Mutating a minibinder against a DUF5818 protein

The binder covers a surface of strands and loops on a DUF5818 domain-containing protein from Sphingomonadaceae, where aromatic and aliphatic side chains lie beside several acidic ones. Every structure and binding outcome here comes from computation rather than experiment.

Target: MTENKSALPSPCEAVGTLIFKDHCYALRSDDGAEMWLELDRVPTHLIDHAVRVEGALYSQKLICVDRIGPVN

Starting binder, 92 residues: SLRREVARKLKKVFELFKKDPKAAMEGFRKVFEDTVAKLKSLKDPKDALEEVIKVFRDMRKLVEKNPASVEDTKEAANLIADMMVALKELFQ

This is the structural model for those sequences.
């Protein structure tokens, strides 16, 4: 069985603030860390709001989002 | 346009990926390297960059639907995802 040396996509659930900058979306956690988001639908009404995202995490830096919605 | 050129080149690499995934990995890297060089040569690259990221996203999705081995598919999808991250960070 070959050991996998590269980052694998993993299921991911995360909460943070949805940011839009320079034509890209990111999730900013409470500690200020940012993770890039790839979204199929543009949730402009959620920009600068707390959101919950669900999707696949790539390379610890990118979430390809399946679901996004307001926290409350 | 750069978007159309990149899409055409990636489609050719995808045809190789269906037959020889290991060889296609170098093809993806070459297209990415050429694309970055072209983006850096542009006076105002932001719109082209946004479009190129979408092309790589579409290719990642296409690779994930391919009936290649699970391991080869995951490896290619991760490589393309890394390229998308690098593109998002190119002019930050």
């Amino acid at each position: 069985m070959t050991e996998n040396k590269s980052a694998l996509p993993s299921p991911c659930e995360a909460v943070g603030t949805l940011i839009f900058k320079d034509h890209c979306y990111a999730l900013r956690s409470d500690d200020g860390a940012e993770m890039w988001l790839e979204l199929d639908r543009v949730p402009t009404h959620l920009i600068d709001h707390a959101v919950r995202v669900e999707g696949a995490l790539y390379s610890q830096k990118l979430i390809c989002v399946d679901r996004i919605g307001p926290v409350n | 346009s750069l978007r159309r050129e990149v899409a055409r080149k990636l489609k050719k690499v995808f045809e190789l990926f269906k037959k020889d995934p290991k060889a296609a990995m170098e093809g993806f890297r070459k297209v990415f390297e050429d694309t970055v060089a072209k983006l850096k040569s542009l006076k105002d690259p932001k719109d082209a960059l946004e479009e190129v990221i979408k092309v790589f996203r579409d290719m990642r999705k296409l690779v994930e639907k391919n009936p290649a081995s699970v391991e080869d598919t995951k490896e290619a999808a991760n490589l393309i995802a890394d390229m998308m991250v690098a593109l998002k960070e190119l002019f930050q």

Binder helix 3 forms salt bridges with target D22, E38 and D40, while helix 4 rests against target W36, Y58 and L62. Each step mutates the working design, the best binder so far, and mutations are carried forward only where stated.

True or false: K11R with K74D favors binding. False; predicted binding is about the same. Binder position 11, in helix 1, makes no lasting target contact with either side chain. Position 74, in helix 4, lies against target L8 as lysine or aspartate, which suggests that this contact is indifferent to charge.

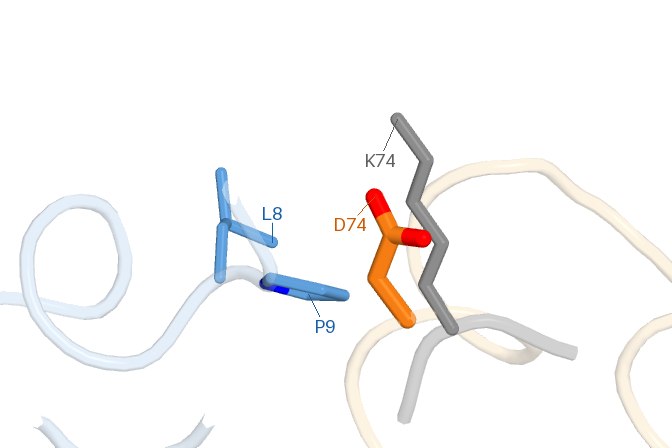
K74D beside target L8 and P9, with the old side chain gray, the new one orange and the target residues blue. Here and below, any dashes link polar atoms that lie close in one sampled model; the description keeps to bonds found in a majority of the models.

If we swap in A81M, does the binder hold on any differently? Yes, its predicted hold weakens. Binder A81, in helix 4, sits against target Y58, and with methionine the binder cannot be placed reliably. There is probably little room for more than a methyl group.

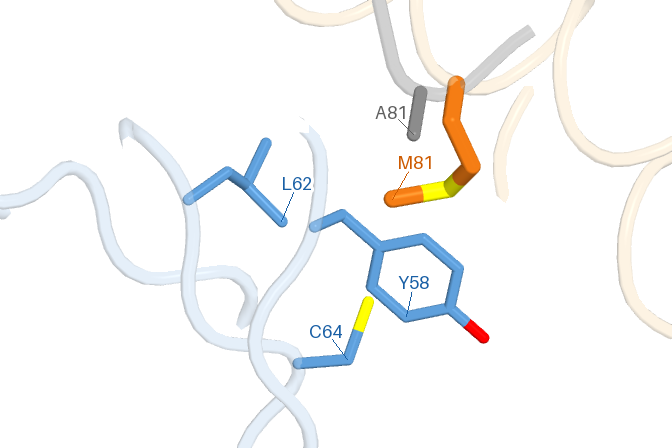
A81M with target Y58, L62 and C64.

Before D47N goes on the order sheet, does it hurt binding? No, it is predicted to be essentially neutral. Binder D47, in helix 3, only grazes target H23, and asparagine makes no steady contact. Neighboring binder K46 loses its salt bridge to target D22, apparently at little cost.

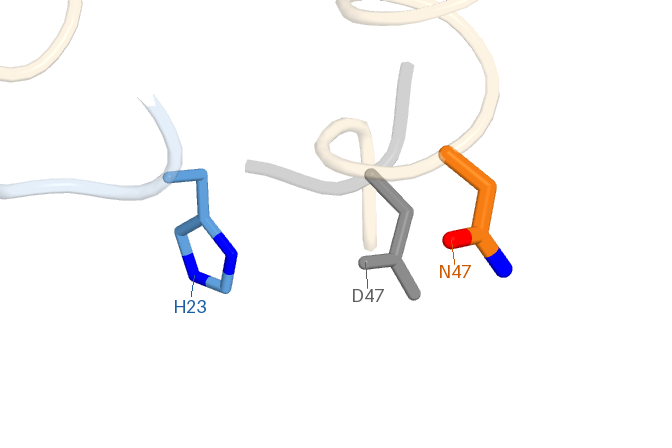
D47N with target H23.

Is the binder improved by D47L? It appears not; modelled binding hardly changes. Leucine also fails to engage the target, and the same salt bridge disappears. With acid, amide and hydrocarbon faring alike, position 47 seems peripheral.

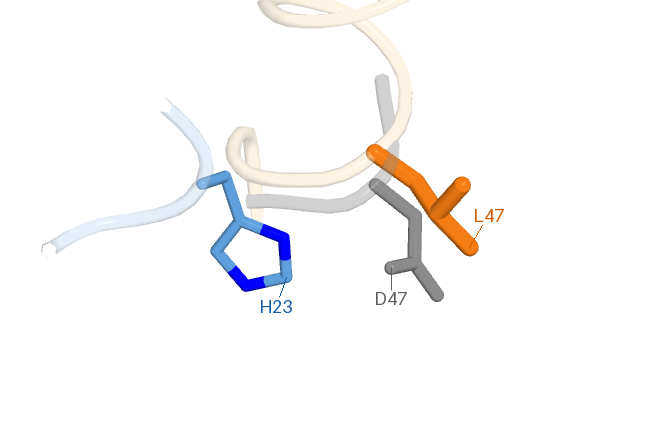
D47L with target H23.

Does E71R with A81K undermine the working design? Yes, predicted binding falls sharply. In helix 4, E71 brushes target N4 and A81 meets target Y58, but the variant has no dependable pose. A long, charged lysine may crowd the tyrosine, though this step cannot separate the two mutations.

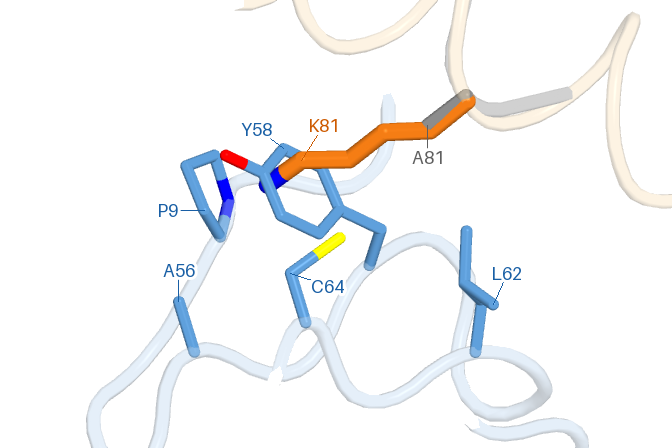
A81K, laid onto the earlier pose, with target P9, A56, Y58, L62 and C64.

Would K88Q make binding weaker or stronger? Weaker, by prediction. Binder K88, in helix 4, lies along target C24, W36 and E38 and pairs its charge with that glutamate. Glutamine keeps the first two contacts and hydrogen-bonds to the backbone of target L37, which apparently cannot replace the lost salt bridge.

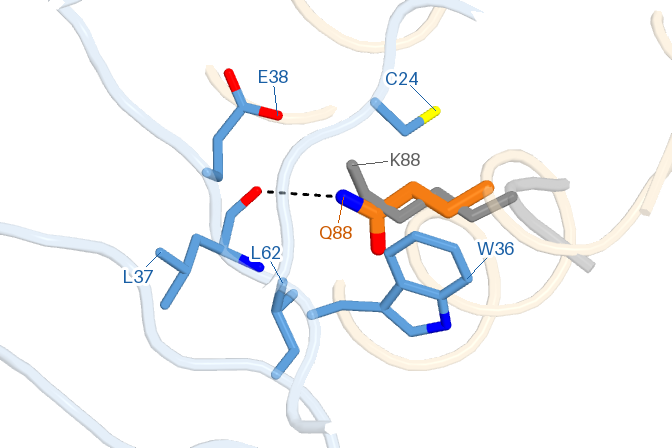
K88Q with target C24, W36, L37, E38 and L62.

True or false: V85L favors binding. False; it is predicted to disfavor binding heavily. Binder V85, in helix 4, nestles against target L62, whereas the leucine variant finds no convincing placement. Leucine is also hydrophobic but branches farther from the backbone, so shape is the likely problem.

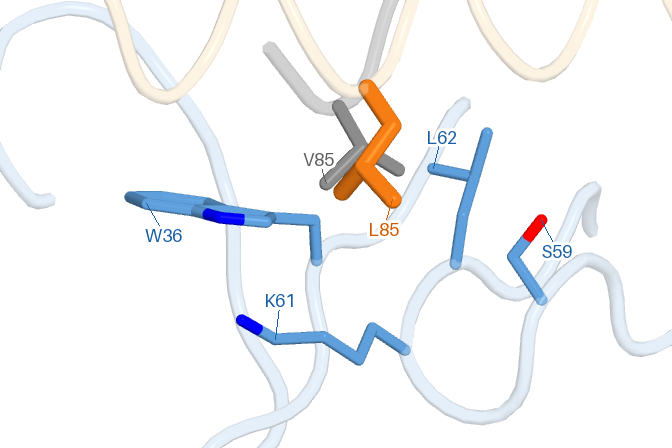
V85L with target W36, S59, K61 and L62.

With V85F swapped in, does the binder's hold change? Yes, it is much weaker in the model. Valine's fit against target L62 again gives way to an uncertain pose. A rigid aromatic ring is probably too large for this space.

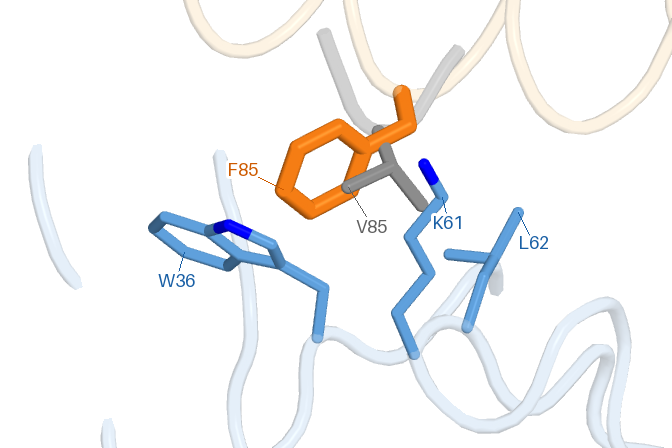
V85F with target W36, K61 and L62.

Before we order R60E with E71T, does the pair hurt binding? Yes, predicted binding suffers badly. Binder R60, in helix 3, touches target Y58 and C64 and hydrogen-bonds to the tyrosine, while binder E71 scarcely reaches target N4. The variant has no reliable pose. Putting an acid near an already acidic surface is a plausible cause, but neither mutation is tested alone.

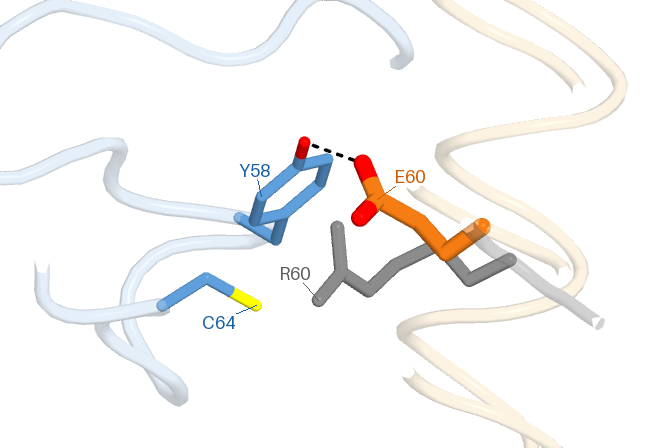
R60E with target Y58 and C64.

Is the binder improved by F91M? It appears so; predicted binding strengthens. Binder F91, at the end of helix 4, has no lasting target contact, while methionine settles against target D22, H23 and C24. Its flexible chain may reach a surface that the stiff ring cannot. F91M joins the working design.

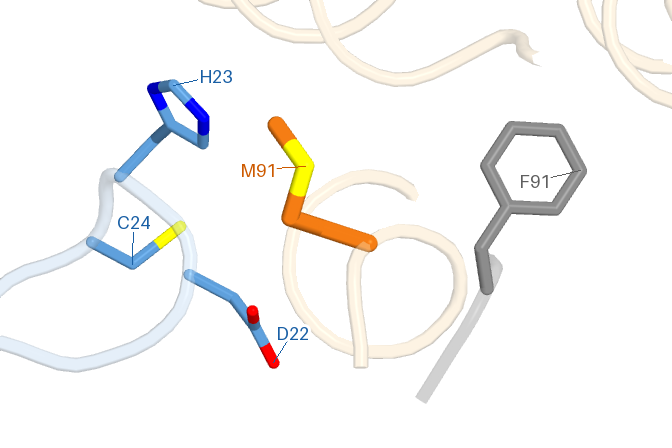
F91M with target D22, H23 and C24.

Does K88W undermine what the working design does well? Yes, severely, the prediction says. Tryptophan touches target C24, W36 and L62 but gives up lysine's salt bridge to target E38. Binder R60 picks up that bridge while leaving target C64. Binder M84 also loses contact with target E38, and binder E89 its hydrogen bond to target W36. The bulky ring seems to unsettle its neighbors as well as removing a useful charge.

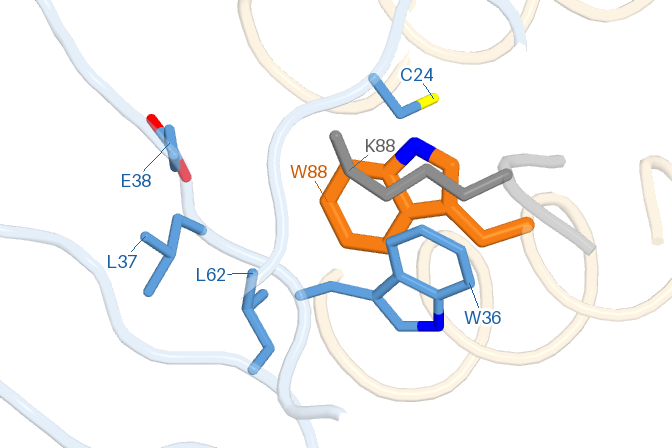
K88W with target C24, W36, L37, E38 and L62.

Would the V70N variant bind more weakly or more strongly? More strongly, by prediction. Binder V70, in helix 4, rests on target A7, and asparagine gives up that contact. Elsewhere, binder E64 gains packing against target Y58, and binder V85 against target W36. The helices may settle a little differently, but the local contacts do not explain the gain. V70N is carried forward.

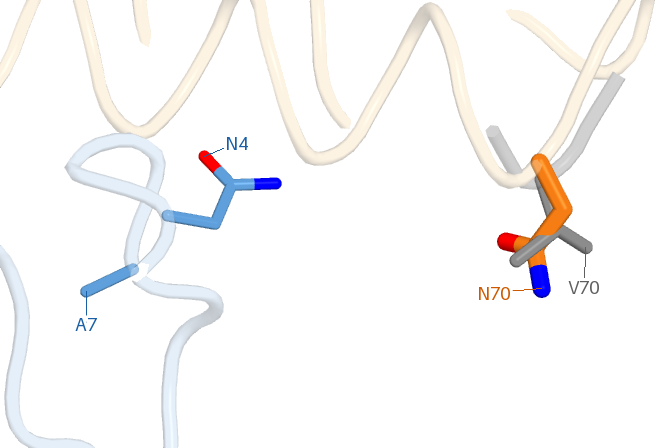
V70N with target N4 and A7.

True or false: I53T favors binding. False; computed binding worsens. Binder position 53, in helix 3, only skims target E38 either way, and binder M84 gains a contact with target L62, so the contacts leave the loss unexplained. The smaller, polar threonine may support the helix less well.

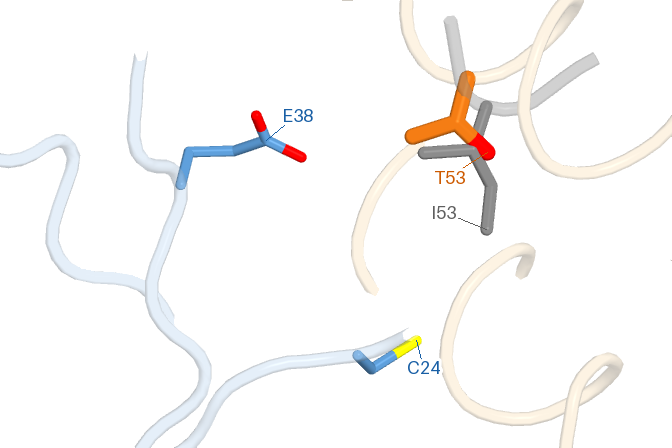
I53T with target C24 and E38.

If we swap in A81K alone, does the binder hold on differently? Yes, its predicted hold is far weaker. Alanine's close approach to target Y58 is replaced by a complex that cannot be modelled with confidence. Lysine thus does harm without E71R and, like methionine, probably does not fit.

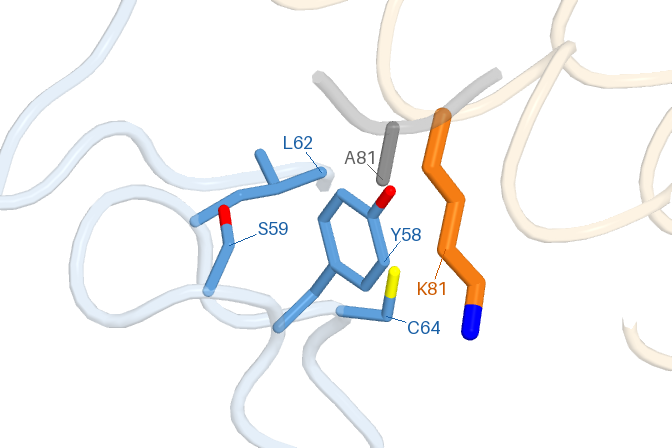
A81K with target Y58, S59, L62 and C64.

Before R60Q with V85I goes on the order sheet, does the pair hurt binding? No, it is predicted to help. Binder Q60 stays against target Y58, without arginine's hydrogen bond or its contact with target C64. Binder V85 by now touches target W36 and K61, whereas isoleucine meets target K61 and L62. Isoleucine keeps valine's branch next to the backbone, which may be why it fits where leucine and phenylalanine seem not to.

Binder K54 also gains a salt bridge to target E38 as binder R57 loses its own, and it hydrogen-bonds to the backbone of target L39. Binder K46 reaches target H23, while binder M91 leaves target D22. Both mutations are kept, and neither can take sole credit.

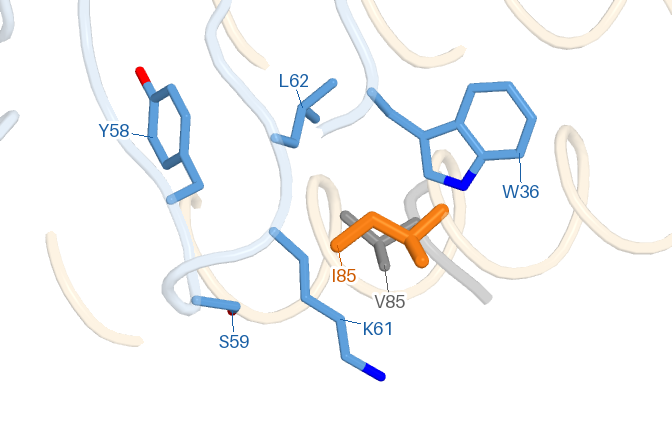
V85I with target W36, Y58, S59, K61 and L62.

Is the binder improved by M84E? It appears not; predicted binding is far worse. Binder M84, in helix 4, lies across target E38 and L62. Glutamate makes no steady contact, and the binder adopts a different pose. A carboxylate is probably repelled by the target's acid and costly to bury beside its leucine.

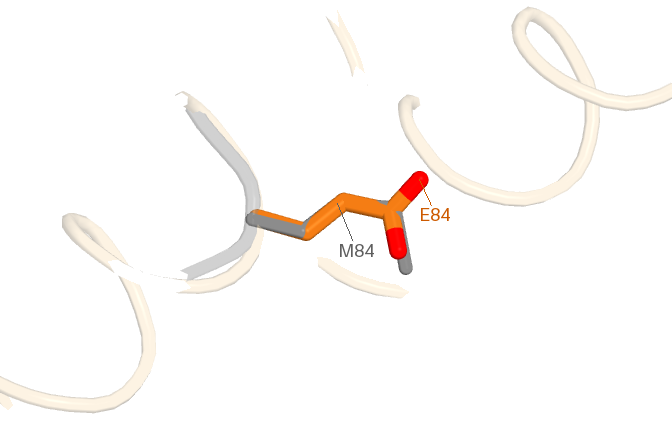
M84E, with the old binder laid onto the variant's pose and no target residue drawn.

The best design carries R60Q, V70N, V85I and F91M. Its predicted binding is far better than the starting binder's, and its interface is modelled with confidence.

Final binder: SLRREVARKLKKVFELFKKDPKAAMEGFRKVFEDTVAKLKSLKDPKDALEEVIKVFRDMQKLVEKNPASNEDTKEAANLIADMMIALKELMQ

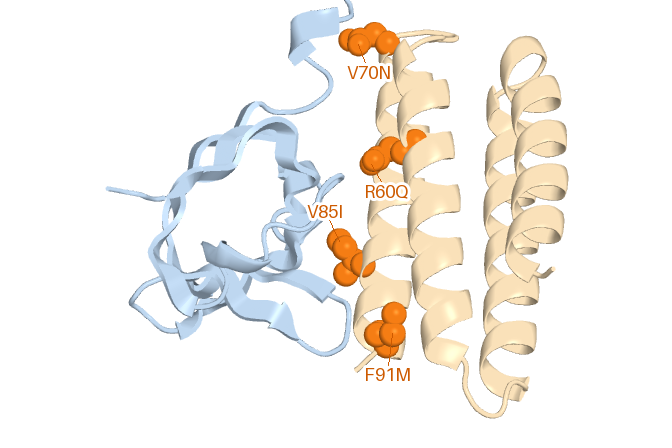
The whole final complex, with the target pale blue, the binder pale orange and the side chains that differ from the start as orange spheres.

Against this target, the predictions favor a closely fitted helix 4. That means a small alanine at binder position 81 against target Y58, a nonpolar methionine at 84 over target E38 and L62, and valine or isoleucine at 85 beside target L62. They also favor lysine at 88 to pair with target E38, and flexible methionine at 91 against target H23 and C24. Helix 3 supplies lysines at 46, 54 and 61 for target D22, E38 and D40, with arginine or glutamine at 60 against target Y58. Asparagine is preferred to valine at binder position 70, while 11, 47 and 74 tolerate the changes tried. The predictions argue against long side chains at 81, an acid at 84 and possibly at 60, leucine or phenylalanine at 85, loss of the positive charge at 88, and threonine at 53.